Target, a putative short-chain dehydrogenase from Ixodes (possibly one domain of it): MSTSFQERSMCGRLTVVTGGGGGIGKAICDVLAEKSVQLVVADIDLAAAEAVANALPGARDGQKHIAMHVDVSNSLSVQALFRAIKDVYEEPVSMLVNCAAPSSPFT

Starting nanobody: QVQLQESGGGLVQAGGSLRLSCTYSGQTFRAFDRGWFRQAPGKERETVATIDGKSGSTQYADAVKGRFTISRDNAKDTVYLEMNSLKPEDTAVYYCASRLIRDGFLLIENWGQGTQVTVSS

Structure prediction before any mutation:
């Protein structure tokens, strides 16, 4: 029985990277995009997320990555993010990479 | 880079018509709300017309109702503004935008560079 389709597990997979607009999150976006992962680059700084998403190589079939605003310290913002992702993409999120730091100094 | 590109602006006499186009590349547009906005010299940017990404429902500013029509071609990722019976007060820079708003949060906002529409009397 052939397993070749299972061996291409990263290609086309939908991944959300919080804190993807800079730092370690940006570096992870670079690595994942090279593996043809479809990315949502999420950051509190939407302009930074847009810059990262626009600079990445495209996913399968030349699809561009998408940038979205999120405030990870606000649970309603996080819920709105995932509802919006379901509006944009038909497939479920396969992977979530959390690179955002909360803005609170007491955590 | 993913960009919105407006075209179709120009100089036209009052009573004339123009068709603006706005093409967005790199993303499926079905979930995004789209619109045309304008800014005349010395005035704030105002909404002209919007089209809901999912339902296709349209809304218009009172000043343009019956004269302007927003439409879309999802196969071309393009939104149009057909402007008829143009008046000098329609003179402005026209911008297209796309937005994704969920639960009161603006998650995505993209603007075009603008196209000048000038209506002479």
């Amino acid at each position: 029985m052939s397993t070749s389709f299972q061996e291409r597990s990263m290609c086309g997979r939908l991944t959300v990277v919080t804190g993807g607009g800079g730092g370690i999150g940006k570096a992870i976006c670079d690595v994942l995009a090279e593996k043809s992962v479809q990315l949502v680059v999420a950051d509190i700084d939407l302009a930074a997320a847009e810059a990262v998403a626009n600079a990445l190589p495209g996913a399968r079939d030349g699809q561009k990555h998408i940038a979205m605003h999120v405030d990870v310290s606000n649970s309603l913002s996080v819920q709105a993010l995932f509802r919006a992702i379901k509006d944009v993409y038909e497939e479920p999120v396969s992977m979530l990479v959390n690179c955002a730091a909360p803005s609170s100094p007491f955590t | 880079q993913v960009q919105l590109q407006e075209s179709g602006g120009g100089l036209v006499q009052a009573g004339g018509s123009l068709r603006l186009s706005c093409t967005y590349s790199g993303q499926t547009f079905r979930a995004f709300d789209r619109g045309w906005f304008r800014q005349a010299p010395g005035k704030e940017r105002e909404t002209v017309a919007t089209i809901d990404g999912k339902s296709g429902s349209t809304q218009y500013a009172d000043a343009v109702k019956g004269r302007f029509t927003i439409s879309r071609d999802n196969a071309k990722d393009t939104v149009y503004l057909e402007m008829n019976s143009l008046k000098p007060e329609d003179t402005a820079v026209y911008y297209c935008a796309s937005r994704l708003i969920r639960d009161g949060f603006l998650l995505i906002e993209n603007w075009g560079q603008g196209t000048q529409v000038t209506v002479s009397s």

The site on the target combines a helical face, running from Leu76 to Val88, with a strand from Ile66 to His69. Nearby lie Lys64 in a loop and Glu50 and Asn54 in a helix. The nanobody meets this surface mainly through CDR3, with help from CDR1 and its first residue. Every swap is in the binder, and residues are numbered sequentially along each chain, without an antibody numbering scheme. All structures here are modelled, and every verdict on binding is a prediction drawn from them, not a measurement.

The first mutant pairs p.Arg102His with p.Phe105Lys in CDR3. Arg102 packs against target Ala84 and forms a salt bridge with Asp87, while Phe105 rests on target Leu76, Ser77 and Ala80. The mutant is predicted to bind far more loosely than the starting design, which stays the running best. No reliable pose emerges. Histidine is shorter than arginine and mostly neutral, and lysine brings charge to a largely nonpolar patch, so either could be responsible.

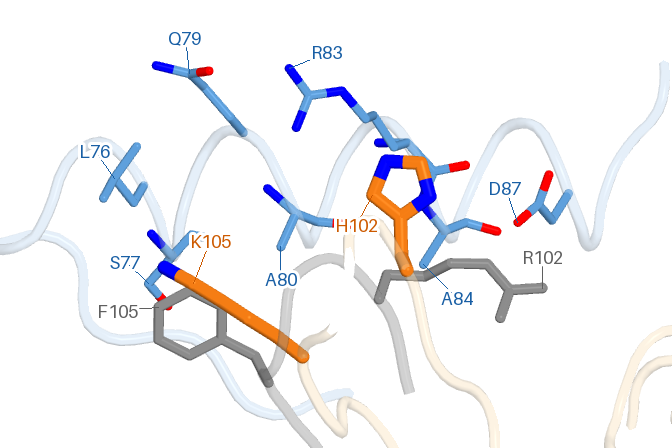
The swaps p.Arg102His and p.Phe105Lys on the earlier pose, with old side chains gray, new ones orange and target residues, including Leu76, Ala80 and Asp87, blue. Only one of the repeated predictions is pictured each time, with dashes for its possible hydrogen bonds; the description keeps to bonds found in a majority of the models.

Next come p.Leu100Val and p.Asp103Tyr. Leu100 touches target Ala84, and Asp103 forms a salt bridge with target Arg83. According to the prediction, these swaps make the binder worse at holding the target. The pose is uncertain, but valine has less reach than leucine, and tyrosine cannot supply the negative charge that suits Arg83.

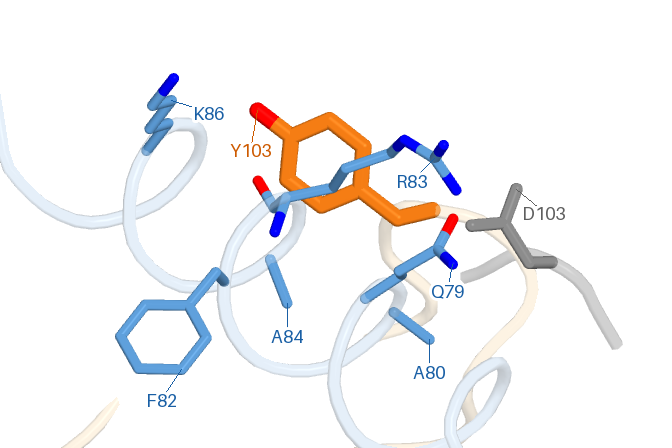
The swap p.Asp103Tyr on the earlier pose, near target Ala80, Arg83 and Lys86.

Another mutant combines p.Gly26Ala, at a CDR1 residue that grazes target Lys64, with p.Leu100Thr, at the contact with target Ala84. Against the running best, it loses heavily on predicted binding. The model cannot place it with confidence. Threonine may be too short and polar to stand in for leucine, though losing glycine's backbone freedom could also matter.

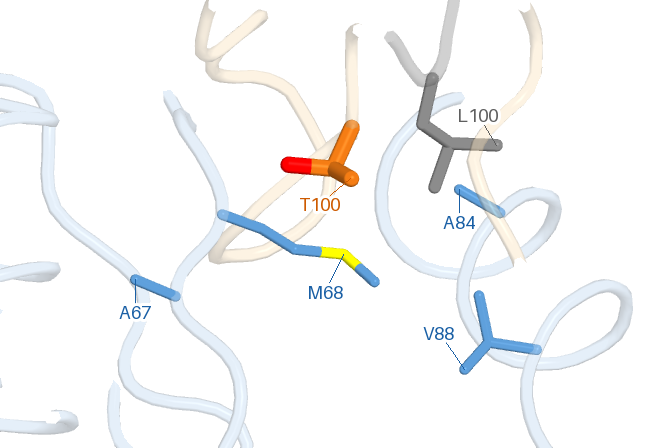
The swap p.Leu100Thr on the earlier pose, near target Met68, Ala84 and Val88.

Now p.Gly26Leu, p.Phe32Leu and p.Asp103Ser go in together. Gly26 only brushes target Lys64, Phe32 lightly touches target Ile66 and Val88, and Asp103 pairs with target Arg83. Modelled binding is far looser than for the running best, and no dependable pose is found. Serine gives up the salt bridge, a plausible cost that cannot be separated from the two CDR1 changes.

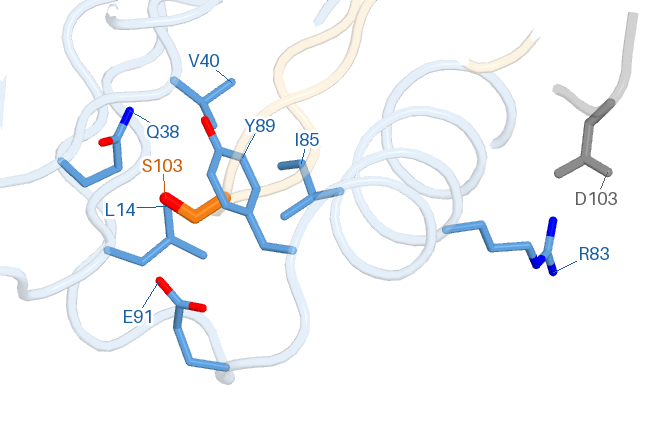
The swap p.Asp103Ser on the earlier pose, with target Arg83, Ile85 and Tyr89.

The swaps p.Leu106Tyr and p.Asn110His alter two CDR3 residues at the rim, where Leu106 just reaches target His69 and Asn110 just reaches target Glu50. The prediction has them making the binder better at holding the target, and this mutant becomes the running best. Tyr106 remains a marginal contact, while His110 forms a hydrogen bond to Glu50. A donor reaching that carboxylate is a plausible source of the gain, although neither swap is tested alone.

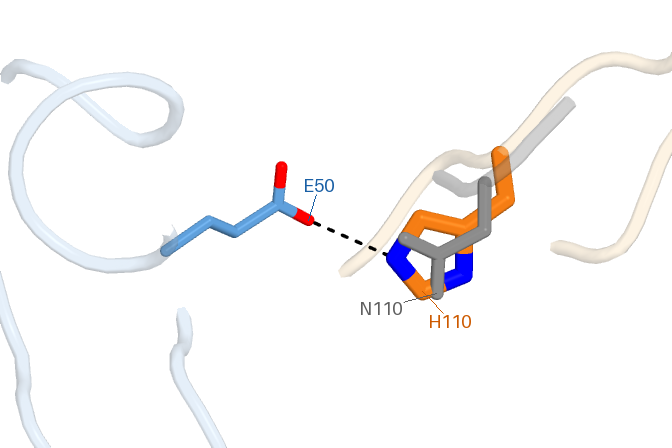
The swap p.Asn110His beside target Glu50.

From this design come p.Tyr106Gly, p.Leu107Asp and p.Ile108Leu. Tyr106 skims target His69. Leu107 nestles among target Met68, Ala80, Leu81 and Ala84 and makes a backbone-to-backbone hydrogen bond with His69, while Ile108 lies against target Ile66 and Met68. Against the running best, the mutant is predicted to lose by a wide margin. It has no trustworthy pose. Aspartate is the chief suspect, because burying a charge among nonpolar side chains is usually costly.

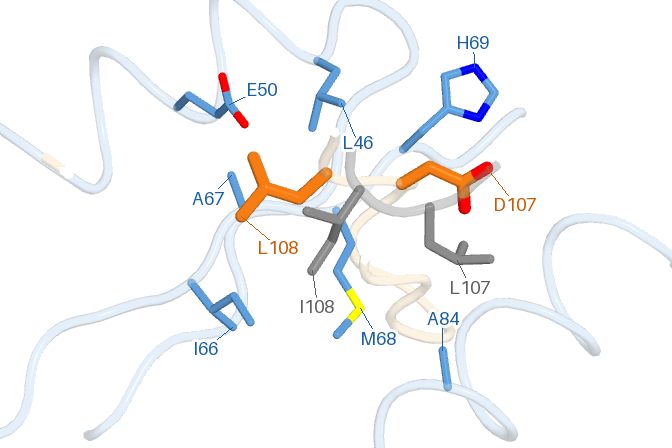
The swaps p.Leu107Asp and p.Ile108Leu on the earlier pose, near target Ile66, Met68 and His69.

The next mutant carries p.Lys54Asn, p.Glu109Val and p.His110Asn. Binder Lys54, in CDR2, forms a salt bridge with target Asp87. Glu109 is in faint contact with target Leu46 and Glu50, and His110 donates the hydrogen bond to Glu50. The binder is expected to be far looser than the running best, and its placement is unresolved. Removing a positive partner for Asp87 may contribute, but three side chains change at once.

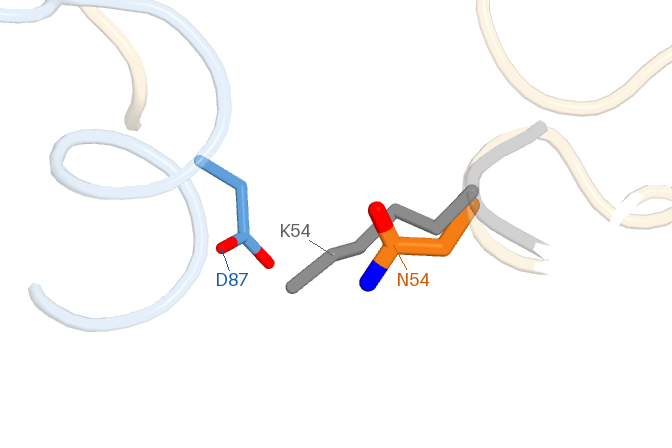
The swap p.Lys54Asn on the earlier pose, beside target Asp87.

Then come p.Ser55Asp, p.Tyr106Leu and p.Ile108Lys. Ser55 in CDR2 has no lasting contact, Tyr106 grazes target His69, and Ile108 covers target Ile66 and Met68. According to the prediction, the binder becomes far better at holding the target, and all three swaps pass into the new running best. Lys108 forms a salt bridge with target Glu50 while still packing on Ile66. Asp55 stays clear of the target and Leu106 remains peripheral.

Elsewhere, His110 loses its hydrogen bond, binder Phe32 settles on target Ile66, and binder Leu100 gains target Met68 and Val88. Lysine seems well suited to position 108, since its hydrocarbon stem can cover a nonpolar residue while its charged tip reaches an acid. That is the most visible explanation, though the credit belongs to the three swaps together.

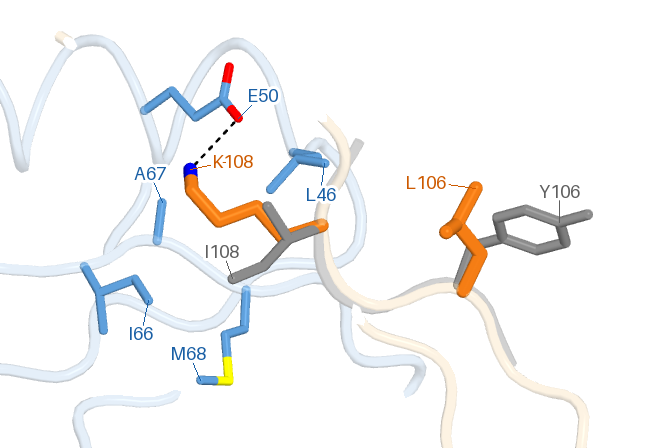
The swaps p.Ile108Lys and p.Tyr106Leu, with target Glu50, Ile66 and Met68.

On that background, p.Ala31Phe joins p.Arg102Tyr. Ala31 in CDR1 sits against target Asp87 and Val88. Arg102 now lies along target Ala80, Arg83 and Ala84 and keeps its salt bridge to Asp87. Against the running best, the mutant loses badly on computed binding. Both new rings touch the same residues as their predecessors, but Tyr102 offers Asp87 only a neutral hydrogen bond. Binder Phe32, Lys54 and Leu100 also lose packing on target Ile66, Asp87 and Ala84, respectively. The lost charge and added bulk may both unsettle the fit.

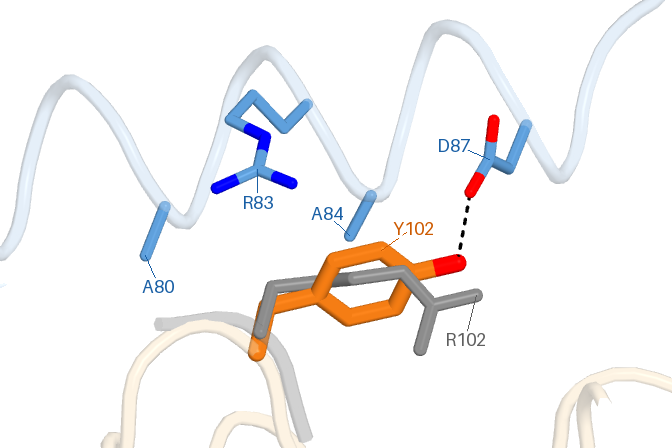
The swap p.Arg102Tyr, with target Ala80, Arg83, Ala84 and Asp87.

The following mutant has p.Phe29Ile and p.Arg102Gln. Phe29 in CDR1 packs on target Ile66, Val88 and Tyr89, and Arg102 bridges to target Asp87. Predicted binding is far looser than for the running best. Ile29 makes no persistent contact, and Gln102 keeps the helix packing but loses Asp87. Binder Ala31 and Phe32 lose their packing too, which suggests that an aromatic ring at 29 helps seat CDR1.

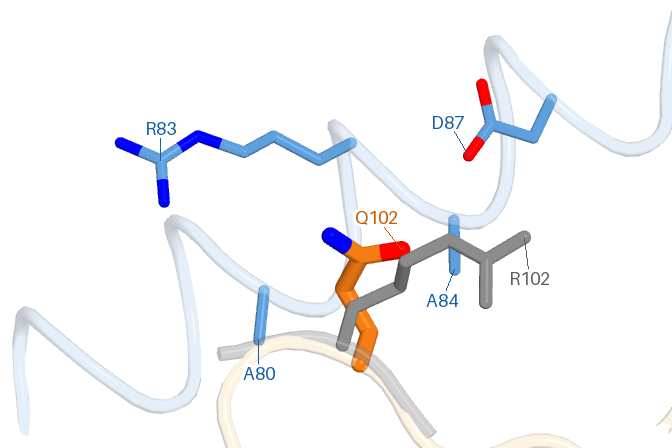
The swap p.Arg102Gln, with target Ala80, Arg83, Ala84 and Asp87.

Two hydrophobic exchanges follow, p.Leu100Ile and p.Leu106Phe. Leu100 fits between target Met68, Ala84 and Val88, whereas Leu106 hardly meets target His69. In the prediction, they make the binder much worse at holding the target, with no convincing pose. Since position 106 has already accepted an aromatic ring, suspicion falls on Ile100, which branches closer to the backbone than leucine does.

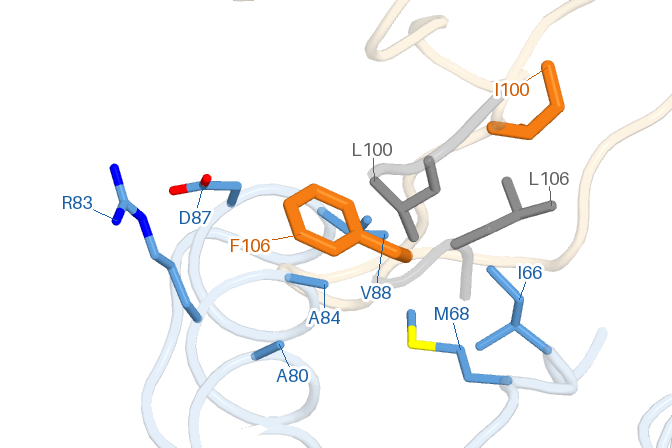
The swaps p.Leu100Ile and p.Leu106Phe on the earlier pose, with target Met68, Ala84 and Val88.

The pair p.Leu100Phe and p.Asp103Ala changes the same nonpolar contact and the partner of target Arg83. Against the running best, it is predicted to lose heavily. The nanobody adopts a different pose, with Phe100 making no steady contact and Ala103 only brushing target Asp87 and Val88. A ring too large for leucine's place, the missing salt bridge, or both could explain the shift.

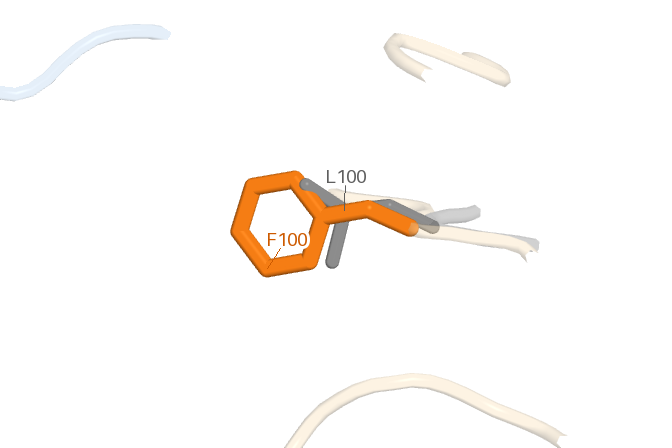
The swap p.Leu100Phe, with the old binder laid onto the new pose and no target residue close enough to draw.

Next are p.Phe29Tyr and p.His110Asn. Phe29 lies against target Ile66, Val88 and Tyr89, while His110 no longer has a stable partner. The mutant is predicted to be tighter than the running best and takes its place, keeping both swaps. Tyr29 touches the same three residues, Asn110 stays free, and binder Gln1 regains packing on target Asn54. Keeping the ring probably preserves the fit, but these contacts do not clearly explain the gain.

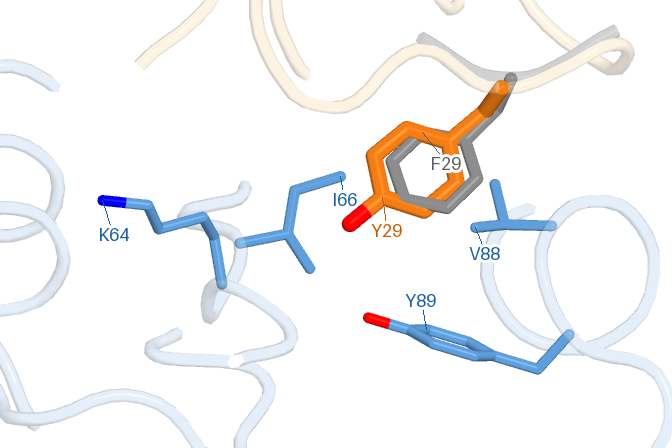
The swap p.Phe29Tyr, with target Lys64, Ile66, Val88 and Tyr89.

This design then receives p.Phe32Val, p.Leu100Tyr and p.Arg102Gln. Phe32 touches target Ile66, Leu100 contacts target Met68, Ala84 and Val88, and Arg102 pairs with target Asp87. According to the prediction, the binder becomes far worse at holding the target. No pose is reliable. Smaller, isomeric and larger replacements for Leu100 have now all appeared in losing mutants, consistent with a need for leucine's shape, though always alongside other swaps.

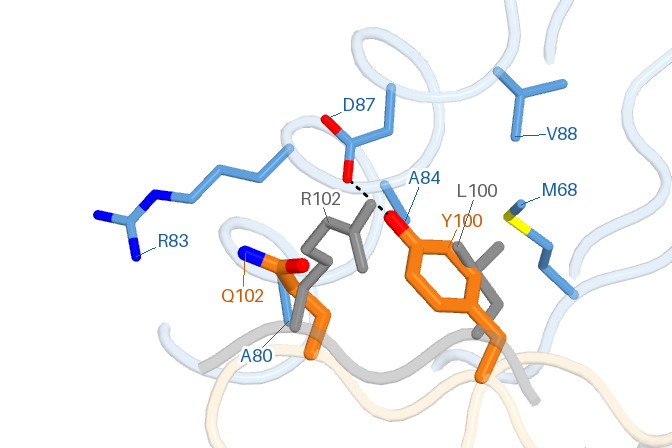
The swaps p.Arg102Gln and p.Leu100Tyr, with target Met68, Ala84, Asp87 and Val88.

Another mutant makes p.Phe105Leu and p.Leu107Arg. Phe105 covers target Leu76, Ser77 and Ala80, and Leu107 fills the space between the target's strand and helix. Against the running best, modelled binding loses by a large margin, and the pose is undetermined. Arginine, like aspartate earlier, probably fits poorly in the nonpolar surroundings of 107, while Leu105 offers less surface than a ring.

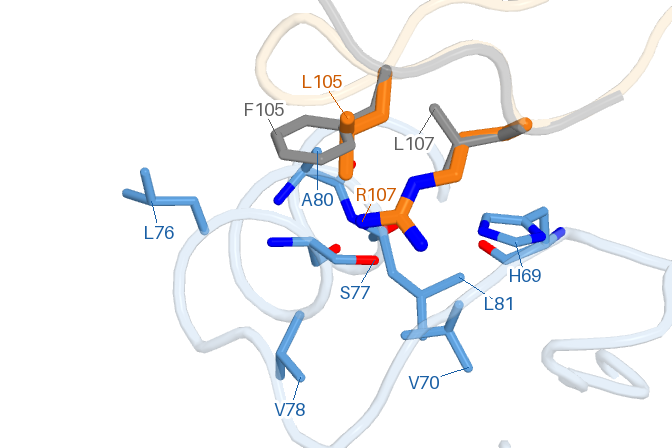
The swaps p.Leu107Arg and p.Phe105Leu on the earlier pose, near target His69, Leu76, Ala80 and Leu81.

The swaps p.Ala31Val and p.Arg102Lys involve two residues that both contact target Asp87, with Ala31 also against target Val88. The mutant is expected to bind far more loosely than the running best and cannot be confidently placed. Lysine keeps the charge but lacks arginine's flat, multi-donor tip, so charge alone may not suffice. Valine could also crowd position 31.

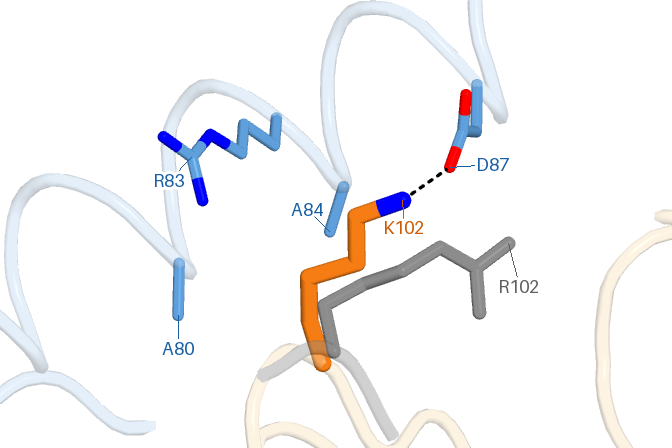
The swap p.Arg102Lys, with target Ala80, Arg83, Ala84 and Asp87.

Now p.Arg102Lys comes with p.Asp103Gly and p.Phe105Leu. The original residues line the target helix, pairing with Asp87 and Arg83 and covering the Leu76 patch, respectively. The prediction makes this binder much worse at holding the target, again without a dependable pose. One salt bridge is removed, the other's donor altered and a ring lost, which probably weakens the grip along the helix.

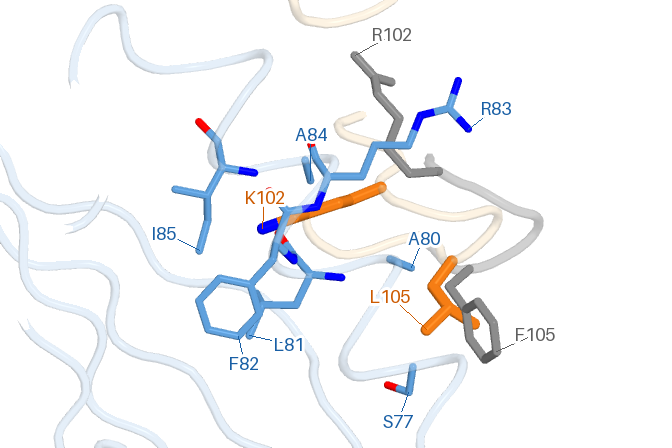
The swaps p.Arg102Lys and p.Phe105Leu on the earlier pose, near target Ser77, Ala80, Arg83 and Ala84.

A further mutant carries p.Tyr29Phe, p.Asp33Asn and p.Glu109Asp. Tyr29 packs on target Ile66, Val88 and Tyr89, Asp33 has no regular contact, and Glu109 skims target Glu50. Against the running best, it loses heavily on predicted binding. Phe29 keeps Ile66 and Val88 but not Tyr89, and binder Gln27 loses its packing on target Lys64. Asn33 remains out of contact and Asp109 marginal. Phenylalanine served at 29 in earlier designs, and these small contact changes do not readily account for so large a drop.

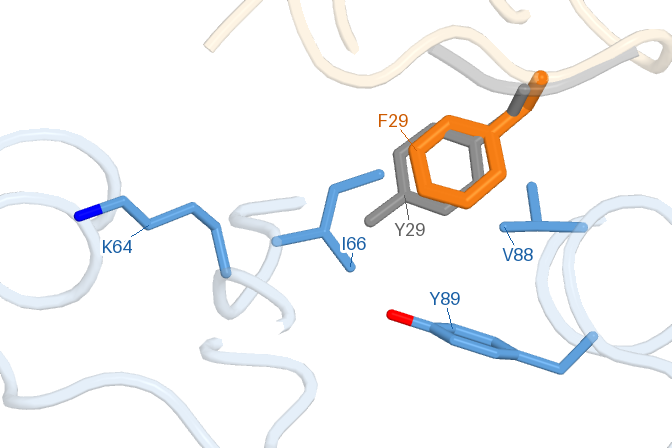
The swap p.Tyr29Phe, with target Lys64, Ile66, Val88 and Tyr89.

The best design overall is therefore the one produced by p.Phe29Tyr and p.His110Asn: QVQLQESGGGLVQAGGSLRLSCTYSGQTYRAFDRGWFRQAPGKERETVATIDGKDGSTQYADAVKGRFTISRDNAKDTVYLEMNSLKPEDTAVYYCASRLIRDGFLLKENWGQGTQVTVSS

It differs from the start by p.Phe29Tyr, p.Ser55Asp and p.Ile108Lys, since positions 106 and 110 have returned to their original residues. Its modelled interface is confident, and it is predicted to bind far better than the starting nanobody.

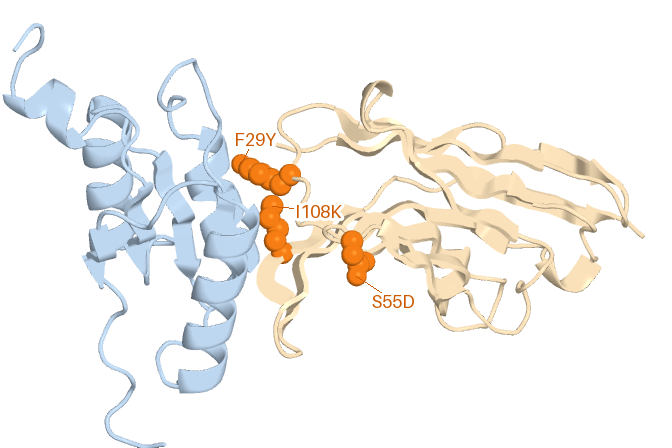
The final complex, with the target pale blue, the binder pale orange and side chains that differ from the start as orange spheres.

For this target, the predictions favor a nonpolar core flanked by matched charges. In the binder, Leu100 and Leu107 fill the space between the target's Met68 and its helix, with the backbone of 107 bonded to target His69, and Phe105 covers the patch around target Leu76. Binder Arg102 and Lys54 meet target Asp87, binder Asp103 meets target Arg83, and binder Lys108 reaches across target Ile66 to Glu50. In CDR1, the favored arrangement is an aromatic residue at 29, tyrosine in the best design, with a small Ala31 and with Phe32, together covering target Ile66, Val88 and Tyr89. Binder Gln1 and Gln27 add hydrogen bonds to target Asn54 and the Lys64 backbone.

Rim positions 106 and 110 appear more forgiving. The predictions disfavor charge at 105 or 107, reshaping Leu100, enlarging Ala31, removing the salt-bridging charges, and replacing Arg102 even with lysine. Because every mutant combines swaps, these preferences are inferences, firmest where several different replacements point the same way.